Client: My target is a thiol:disulfide interchange protein from an Oceanospirillaceae bacterium, and my binder is an antibody Fv. How does the starting design sit?

Target: MESNKMMKTILKLAVIWLMPLTAIAAEYEAGTHYKVLDRPIKSNSDAIIVNEFFGYSCPHCNAFVPALHNWSKQQSDSVRLVEVPVTFGRSWENYAKAYYIGLQLGILEQTHDAMYNAVHVEKRRILSKKALGKFFAEQGVSEADFENAYNSFDLQNKLRQGKNLTVRAKITSVPSMLVNGKYMVDINMAGSPEGMLAVVDYLVAQEQAK

Starting design: VH: EVQLQQSGPELVKPGASVKMSCKASGYTLTFYIMHWVKQKPGQGLEWIGYINPFLGNTKYNEKFKGKATLTSDKSSSTAYMELSSLTSEDSAVYYCARGNGMDYWGQGTLVTVSA VL: DIVMTQSPATLSVTPGDRVSLSCRASQSIDDWLHWYRQKSHESPRLLIKYADELESGIPSRFSGSGSGSDFTLSINSVEPEDVGVYYCQNLKDPPYTFGSGTKLEIK

Backbone model:
């Protein structure tokens, strides 16, 4: 009689525990937590591309940097973060140039954080070509090298590509994220920057399972 | 508050080497190049060179190539200058200064080369 | 190398005087010129950047002007604390040379 009673109790507990596991693997919903693009944006990469759309003048983007950096470090080689500076207006375009010039010169690791610091901690207004040149001089970039990068075909091409991607991804606010050219996530849908990264993790896992 | 704290005075003999430090606080060392400037007693300012503390690359005034060596250590937020083969002409105050604007200067390190 | 020539070498003034210090570059440096003041036993302090931009925290009696190869630092009304040596510096092309300095004294 004891063994039969204990067997029924163990079985009931096992069933209860198994059922909640599927509910704890909470799903995020299209239209609520993320948007599915009507026209997926294809990449040439075998990796899952995760884009972060940002602008150096954006305070929320600045605040998001530590969390995004930590998230990026935790990703496998099959997932790649590619940042996209938005060009919502002329001042935004000037900051986008700073991103791509830093990338072209091979010093983005230094200049990315330095630019956020210049705008948000030092309260600098870097709104012209001349102001950009002065910023890069502080990083040891000669006037000649800056002029070459600023006037390059590569810069104009990257600005055009970034603007095209921003429009196709339906990005109207920053920071926002795009997963594998298919799913767009912003703060409003995700509730917080941490929530946005949680939704991105979910979507990356879904893409990896395909 | 941005501050550059330099190492104390050095009394050294001709032919020796000396290494001095410049510790940055109140900002991130790797966001700016660090310049070094020489000033002999009662004389003007002479640019030695700079280091980019993030990349480790340097640019020297030709006059100081072979004399000065610039290095840095990100983890301690410190830039260094080593002077080699010292002569009496190297007796001076040496400053570090932040960025291409040189908006913040260290207090200087006095080097005296004496037999 | 770009040679920076400052004049006068010494300037003796009375508090309240308006003064002008000259700096000339041996070739055009556009506006890549900074001005510094060095008080006795102190490190240099940035006053003016890029020929005419007043550094934060510097009194408005200081101003800079010029471009190309001829530059001027002006002090509208000299105060006793302005005593020191004033240097200009080329920031366009290395070596980033300094002028020989102008010593400002109170009579």

Consultant: Every structure and outcome here is computed, not measured, and numbering runs sequentially along each chain. The Fv covers a mostly helical patch. Heavy CDR-H1 and CDR-H2 meet target Q110, its neighbours and the E138 to G140 stretch, while the light chain forms salt bridges with target K130, K134 and E143.

Client: Heavy T30 and N52 hydrogen-bond to target Q110, N52 also to Q139, and heavy Y32 to E122. Could heavy T30L/Y32N/N52D tighten the hold?

Consultant: No, a far looser hold is predicted, with no reliable placement. Disrupted hydrogen bonding may be responsible, but no single swap can be blamed.

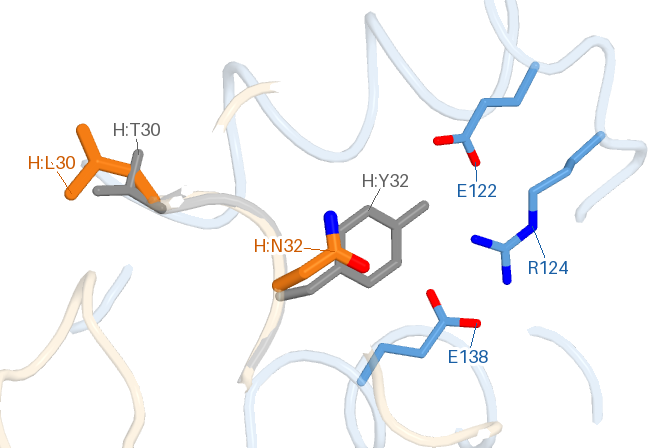
Heavy T30L/Y32N overlaid on the earlier pose near target E122, R124 and E138, with old side chains gray, new ones orange and target residues blue. These views use one predicted model apiece and draw its polar contacts as dashes; the text counts only contacts that most of the models share.

Client: Light L91 has no steady target contact. What affinity change is expected for light L91T?

Consultant: A predicted increase, making this the reference. T91 stays off the target too, but light D31 gains a salt bridge to target K134. Perhaps the smaller side chain lets neighbouring loops settle differently.

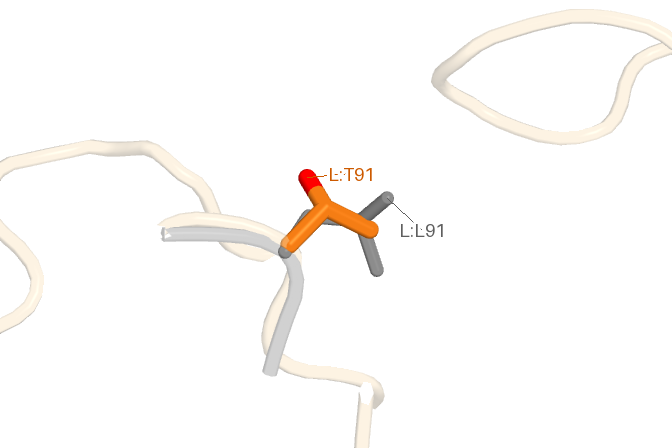
Light L91T, with no target residue close enough to draw.

Client: Heavy F31 lies against target D113, A114 and N117, heavy F54 against E109 and Q110, and light D31 pairs with K130 and K134. What's the outcome of heavy F31M/F54W with light D31L?

Consultant: A large reduction in predicted binding. Both heavy positions keep their partners, while light L31 just rests against K130. Losing the salt bridges plausibly hurts, though the heavy swaps may too.

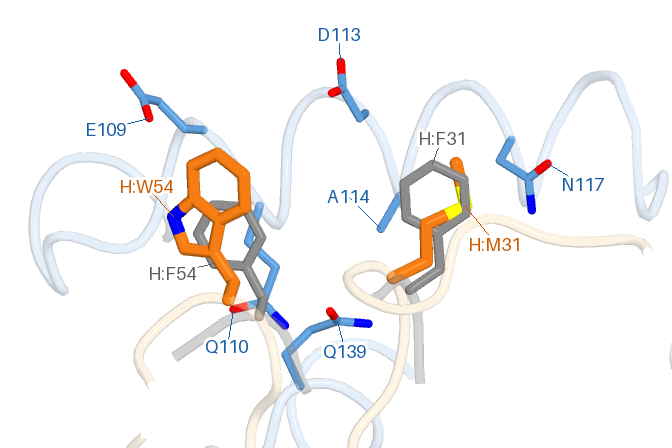
Heavy F31M/F54W near target E109, Q110, D113, A114 and N117.

Client: Light K92 pairs with target E143. Would light K92D, with heavy F31I/F54R at those same aromatic contacts, help or hurt?

Consultant: Hurt badly, by prediction, leaving no trustworthy pose. The variant removes both rings and puts an acid where E143 had a positive partner; either could matter.

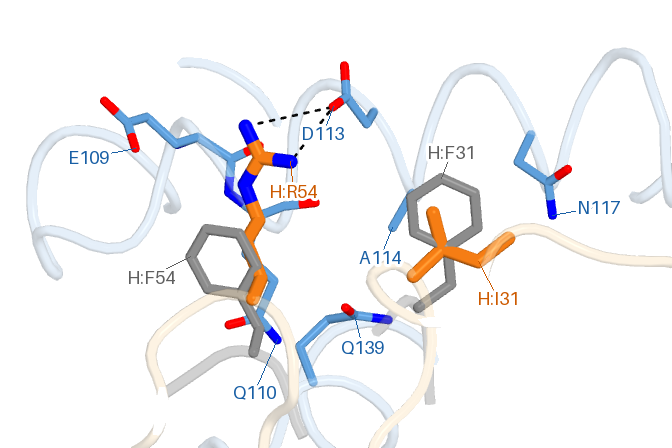
Heavy F31I/F54R near target E109, Q110, D113, A114 and N117.

Client: Heavy T30 bonds to target Q110 through its backbone, F31 covers A114, and N100 touches A137. Is heavy T30N/F31L/N100M beneficial, detrimental or neutral?

Consultant: Strongly detrimental in the model. The binding arrangement becomes uncertain, so contacts can't explain it.

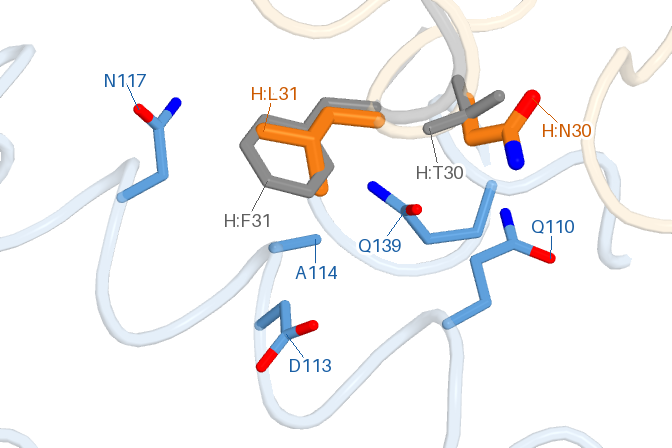
Heavy T30N/F31L near target Q110, D113, A114 and N117.

Client: Heavy Y32 bonds to target E122 and leans on E138, while light E53 pairs with K134. Could heavy Y32W with light E53S give a tighter hold?

Consultant: No, the predicted hold is looser. W32 keeps E138 but loses the E122 bond, and S53 has no lasting contact. Either missing polar link could account for it.

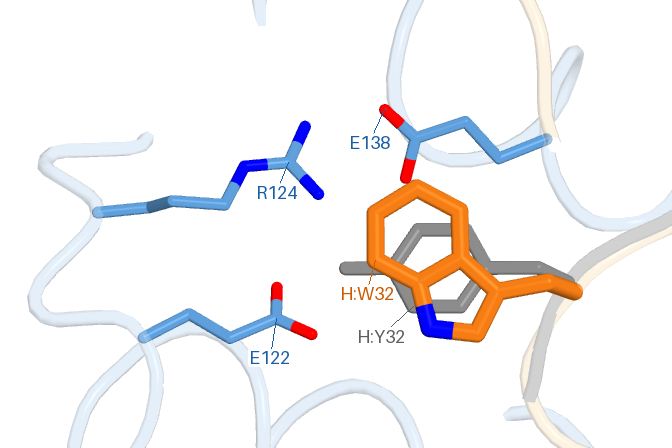
Heavy Y32W near target E122, R124 and E138.

Client: Heavy L55 rests against target I107. How should affinity change with heavy L55N?

Consultant: No predicted change to speak of. N55 only grazes Q110, and heavy Y50 loses its hydrogen bond to the G140 backbone. The greasy contact with I107 seems dispensable.

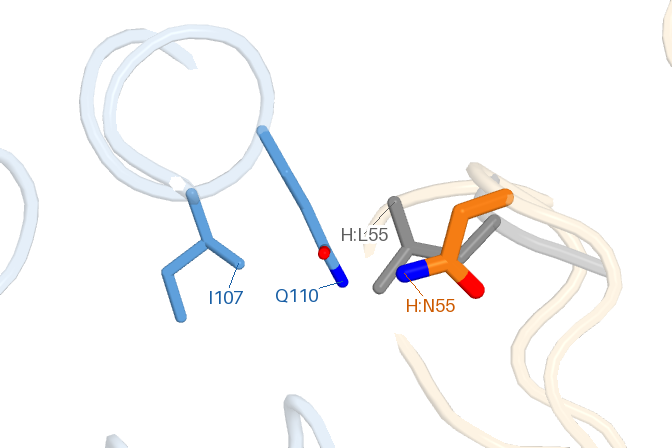
Heavy L55N near target I107 and Q110.

Client: Heavy Y32 bonds to target E122, light Y50 lies against K134, and light K92 pairs with E143. What comes of heavy Y32H with light Y50A/K92Y?

Consultant: A large computed reduction in binding, with no dependable pose. Disturbing contacts on both chains at once may be too much.

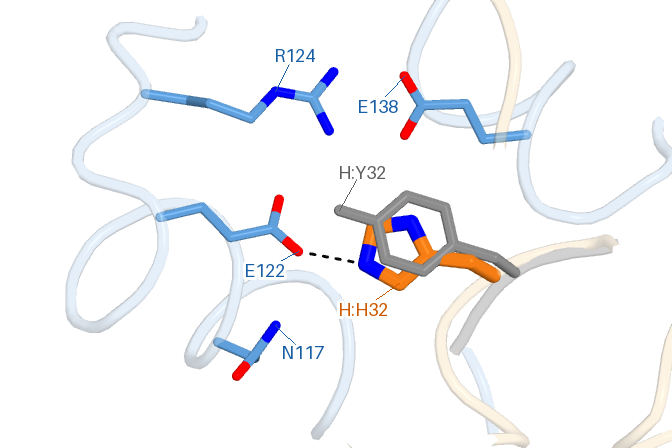
Heavy Y32H near target N117, E122, R124 and E138.

Client: Heavy M102 doesn't steadily touch the target. Would heavy M102F help or hurt?

Consultant: Neither, really, in the prediction. F102 also stays clear of the target, and the ring appears tolerated. The reference keeps methionine.

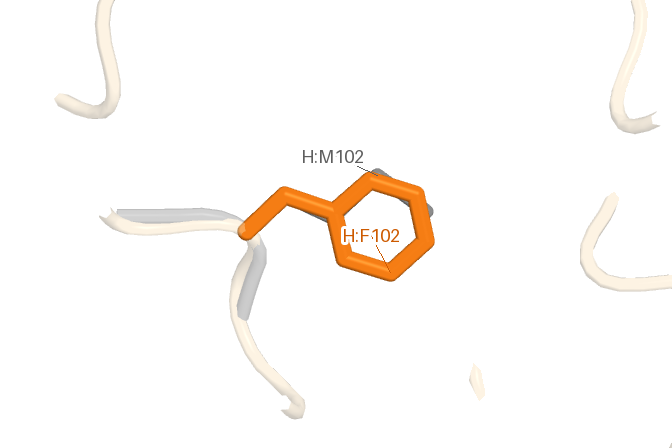
Heavy M102F, with no target residue in drawing range.

Client: Heavy N100 touches target A137, and G101 has no steady partner. Which label fits heavy N100A/G101A: beneficial, detrimental or neutral?

Consultant: Beneficial for predicted binding, so it becomes the reference. A100 nestles against A137 and E138, and its backbone hydrogen-bonds to E138, while A101 stays off the target. A smaller residue at 100 may allow a closer approach, and replacing glycine may steady the loop.

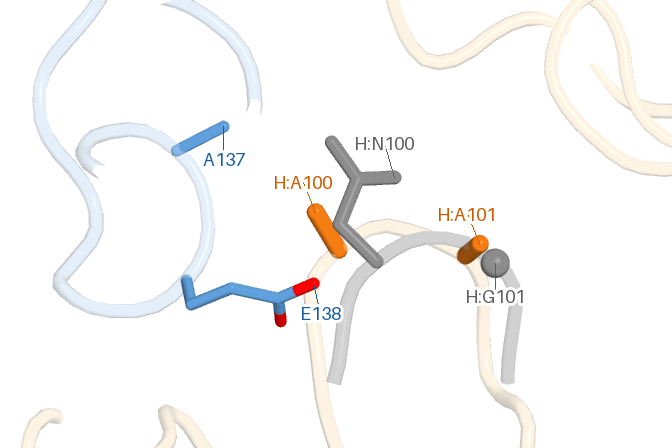
Heavy N100A/G101A near target A137 and E138.

Client: Heavy Y32 bonds to target E122, and heavy G99 just brushes E138. Could heavy Y32K/G99H strengthen the hold?

Consultant: No, the modelled hold is far looser. K32 forms salt bridges with E122 and E138 but sits near the positive target R124. H99 presses against E138, while heavy A100 loses its backbone bond and A137 contact, and heavy Y50 its packing against G140. Repulsion or crowding could outweigh the new charge pairs.

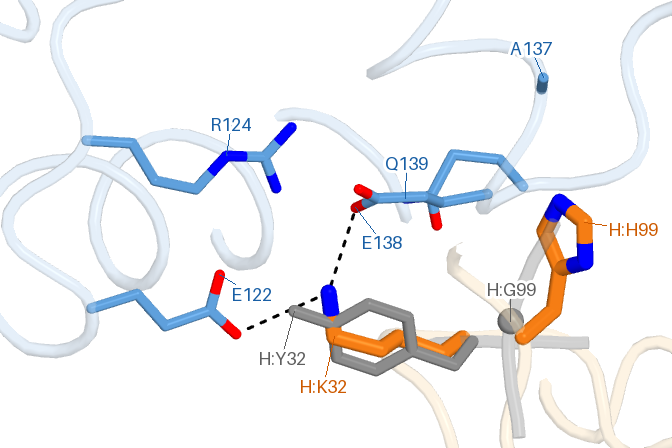
Heavy Y32K/G99H near target E122, R124, A137 and E138.

Client: Heavy L29, heavy M102 and light D52 all lack steady target contacts. What's the expected affinity change for heavy L29F/M102F with light D52T?

Consultant: An increase is predicted, and all three swaps enter the reference. None of the new residues steadily touches the target, so contacts don't explain the gain. M102F alone was neutral earlier, hinting at the other swaps or the combination.

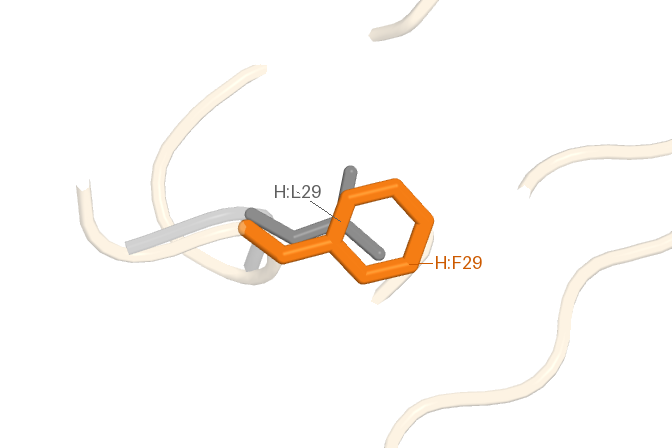
Heavy L29F, with no target residue near enough to show.

Client: Heavy Y32 bonds to target E122, and heavy A100 fits against A137 and E138. What does heavy Y32L/A100L do to binding?

Consultant: It brings a large predicted reduction. Both leucines touch E138, and L100 keeps A137, but the E122 hydrogen bond and the backbone bond from position 100 vanish. Greasy contact seems a poor substitute for them.

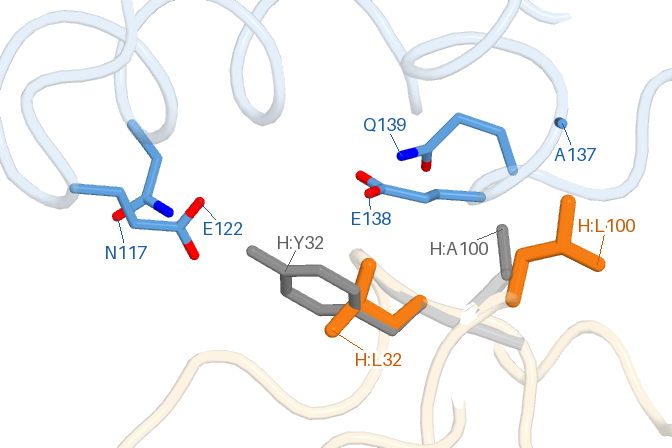
Heavy Y32L/A100L near target E122, A137 and E138.

Client: Heavy F31 covers target D113, A114 and N117, and its backbone bonds to Q139. Would heavy F31W help or hurt?

Consultant: It is predicted to hurt greatly. W31 keeps all those partners, so they don't reveal why. With methionine, isoleucine and leucine also appearing only in poorer variants, I infer a site suited to phenylalanine's shape.

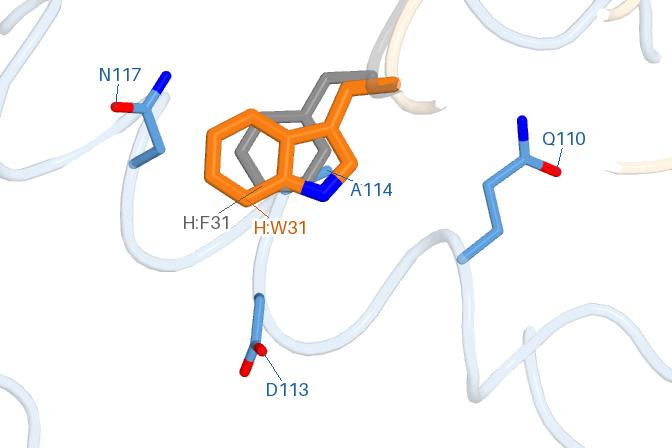
Heavy F31W near target Q110, D113, A114 and N117.

Client: Heavy L55 now only skims target I107 and Q110, and light Y50 lies against K134. Is heavy L55Y with light Y50M beneficial, detrimental or neutral?

Consultant: Strongly detrimental as modelled, with no credible placement. Light Y50's ring may be needed against the lysine's hydrocarbon stem, or tyrosine may crowd heavy position 55.

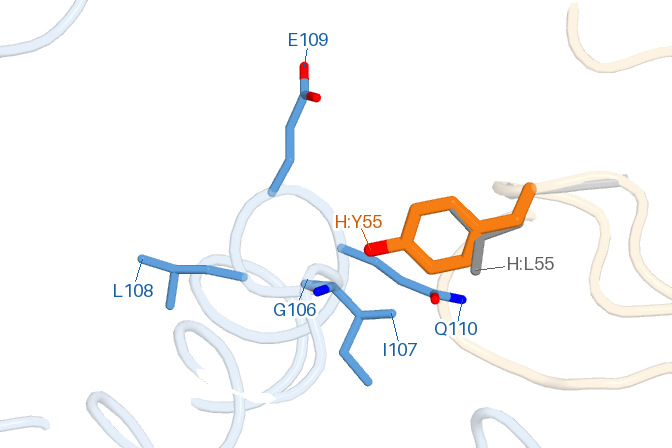
Heavy L55Y overlaid on the earlier pose near target I107, E109 and Q110.

Client: With heavy L55 still skimming target I107 and Q110, could heavy L55N tighten this reference's hold?

Consultant: No, the predicted hold stays similar. N55 has no steady partner, again suggesting that leucine contributes little here.

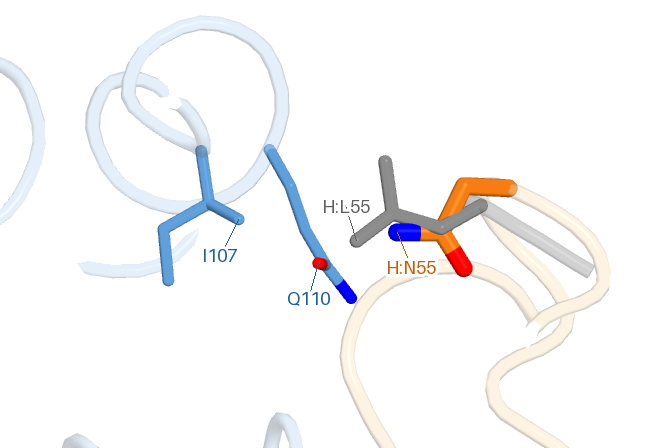
Heavy L55N beside target I107 and Q110.

Client: Heavy F29 has no steady contact, while heavy I33 lies along target E138, Q139 and G140, bonding backbone to backbone with E138. What affinity change is expected for heavy F29L/I33V?

Consultant: None to speak of is predicted, so the reference stands. L29 stays off the target, and V33 loses G140 but keeps the rest, including the backbone bond. Unless the swaps offset each other, neither F29 nor isoleucine's extra carbon seems essential.

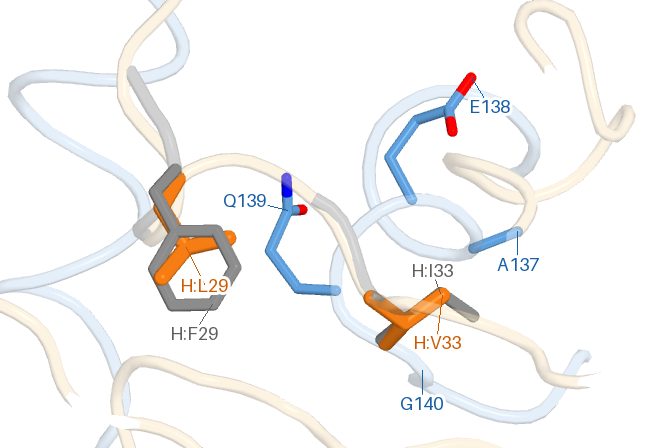
Heavy F29L/I33V, with target A137, E138, Q139 and G140.

Client: Which design comes out best?

Consultant: The one carrying heavy L29F/N100A/G101A/M102F and light D52T/L91T. Its predicted binding is far better than the start's, and its interface is modelled with confidence.

Final design: VH: EVQLQQSGPELVKPGASVKMSCKASGYTFTFYIMHWVKQKPGQGLEWIGYINPFLGNTKYNEKFKGKATLTSDKSSSTAYMELSSLTSEDSAVYYCARGAAFDYWGQGTLVTVSA VL: DIVMTQSPATLSVTPGDRVSLSCRASQSIDDWLHWYRQKSHESPRLLIKYATELESGIPSRFSGSGSGSDFTLSINSVEPEDVGVYYCQNTKDPPYTFGSGTKLEIK

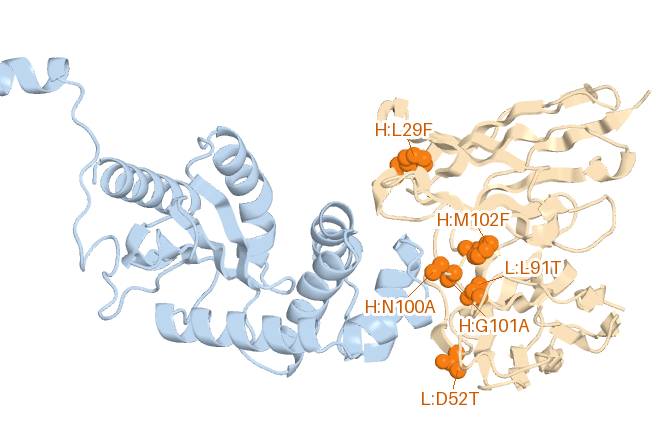
The whole final complex, target pale blue and binder pale orange, with side chains that differ from the start as orange spheres.

Client: So what does this target want from a binder?

Consultant: The predictions favor phenylalanine at heavy 31 against target D113, A114 and N117, and tyrosine at heavy 32, bonding to E122 and resting on E138. Target E138 also takes backbone bonds from heavy 33, where isoleucine or valine serves, and from a small residue at heavy 100, with alanine at both 100 and 101. Around Q110, the best design keeps polar heavy T30 and N52 and aromatic F54.

On the light chain, they favor threonine at 91, acidic D31 and aromatic W32 and Y50 around target K134, and positive K92 opposite E143. Most of these preferences rest on combined swaps or retained contacts, so they remain tentative.

Heavy 55 accepts leucine or asparagine, and positions off the interface are worth exploring. The predictions argue against tryptophan at heavy 31 and, less directly, against replacing heavy Y32, adding bulk at heavy 99 or 100, or removing the light chain's salt bridges.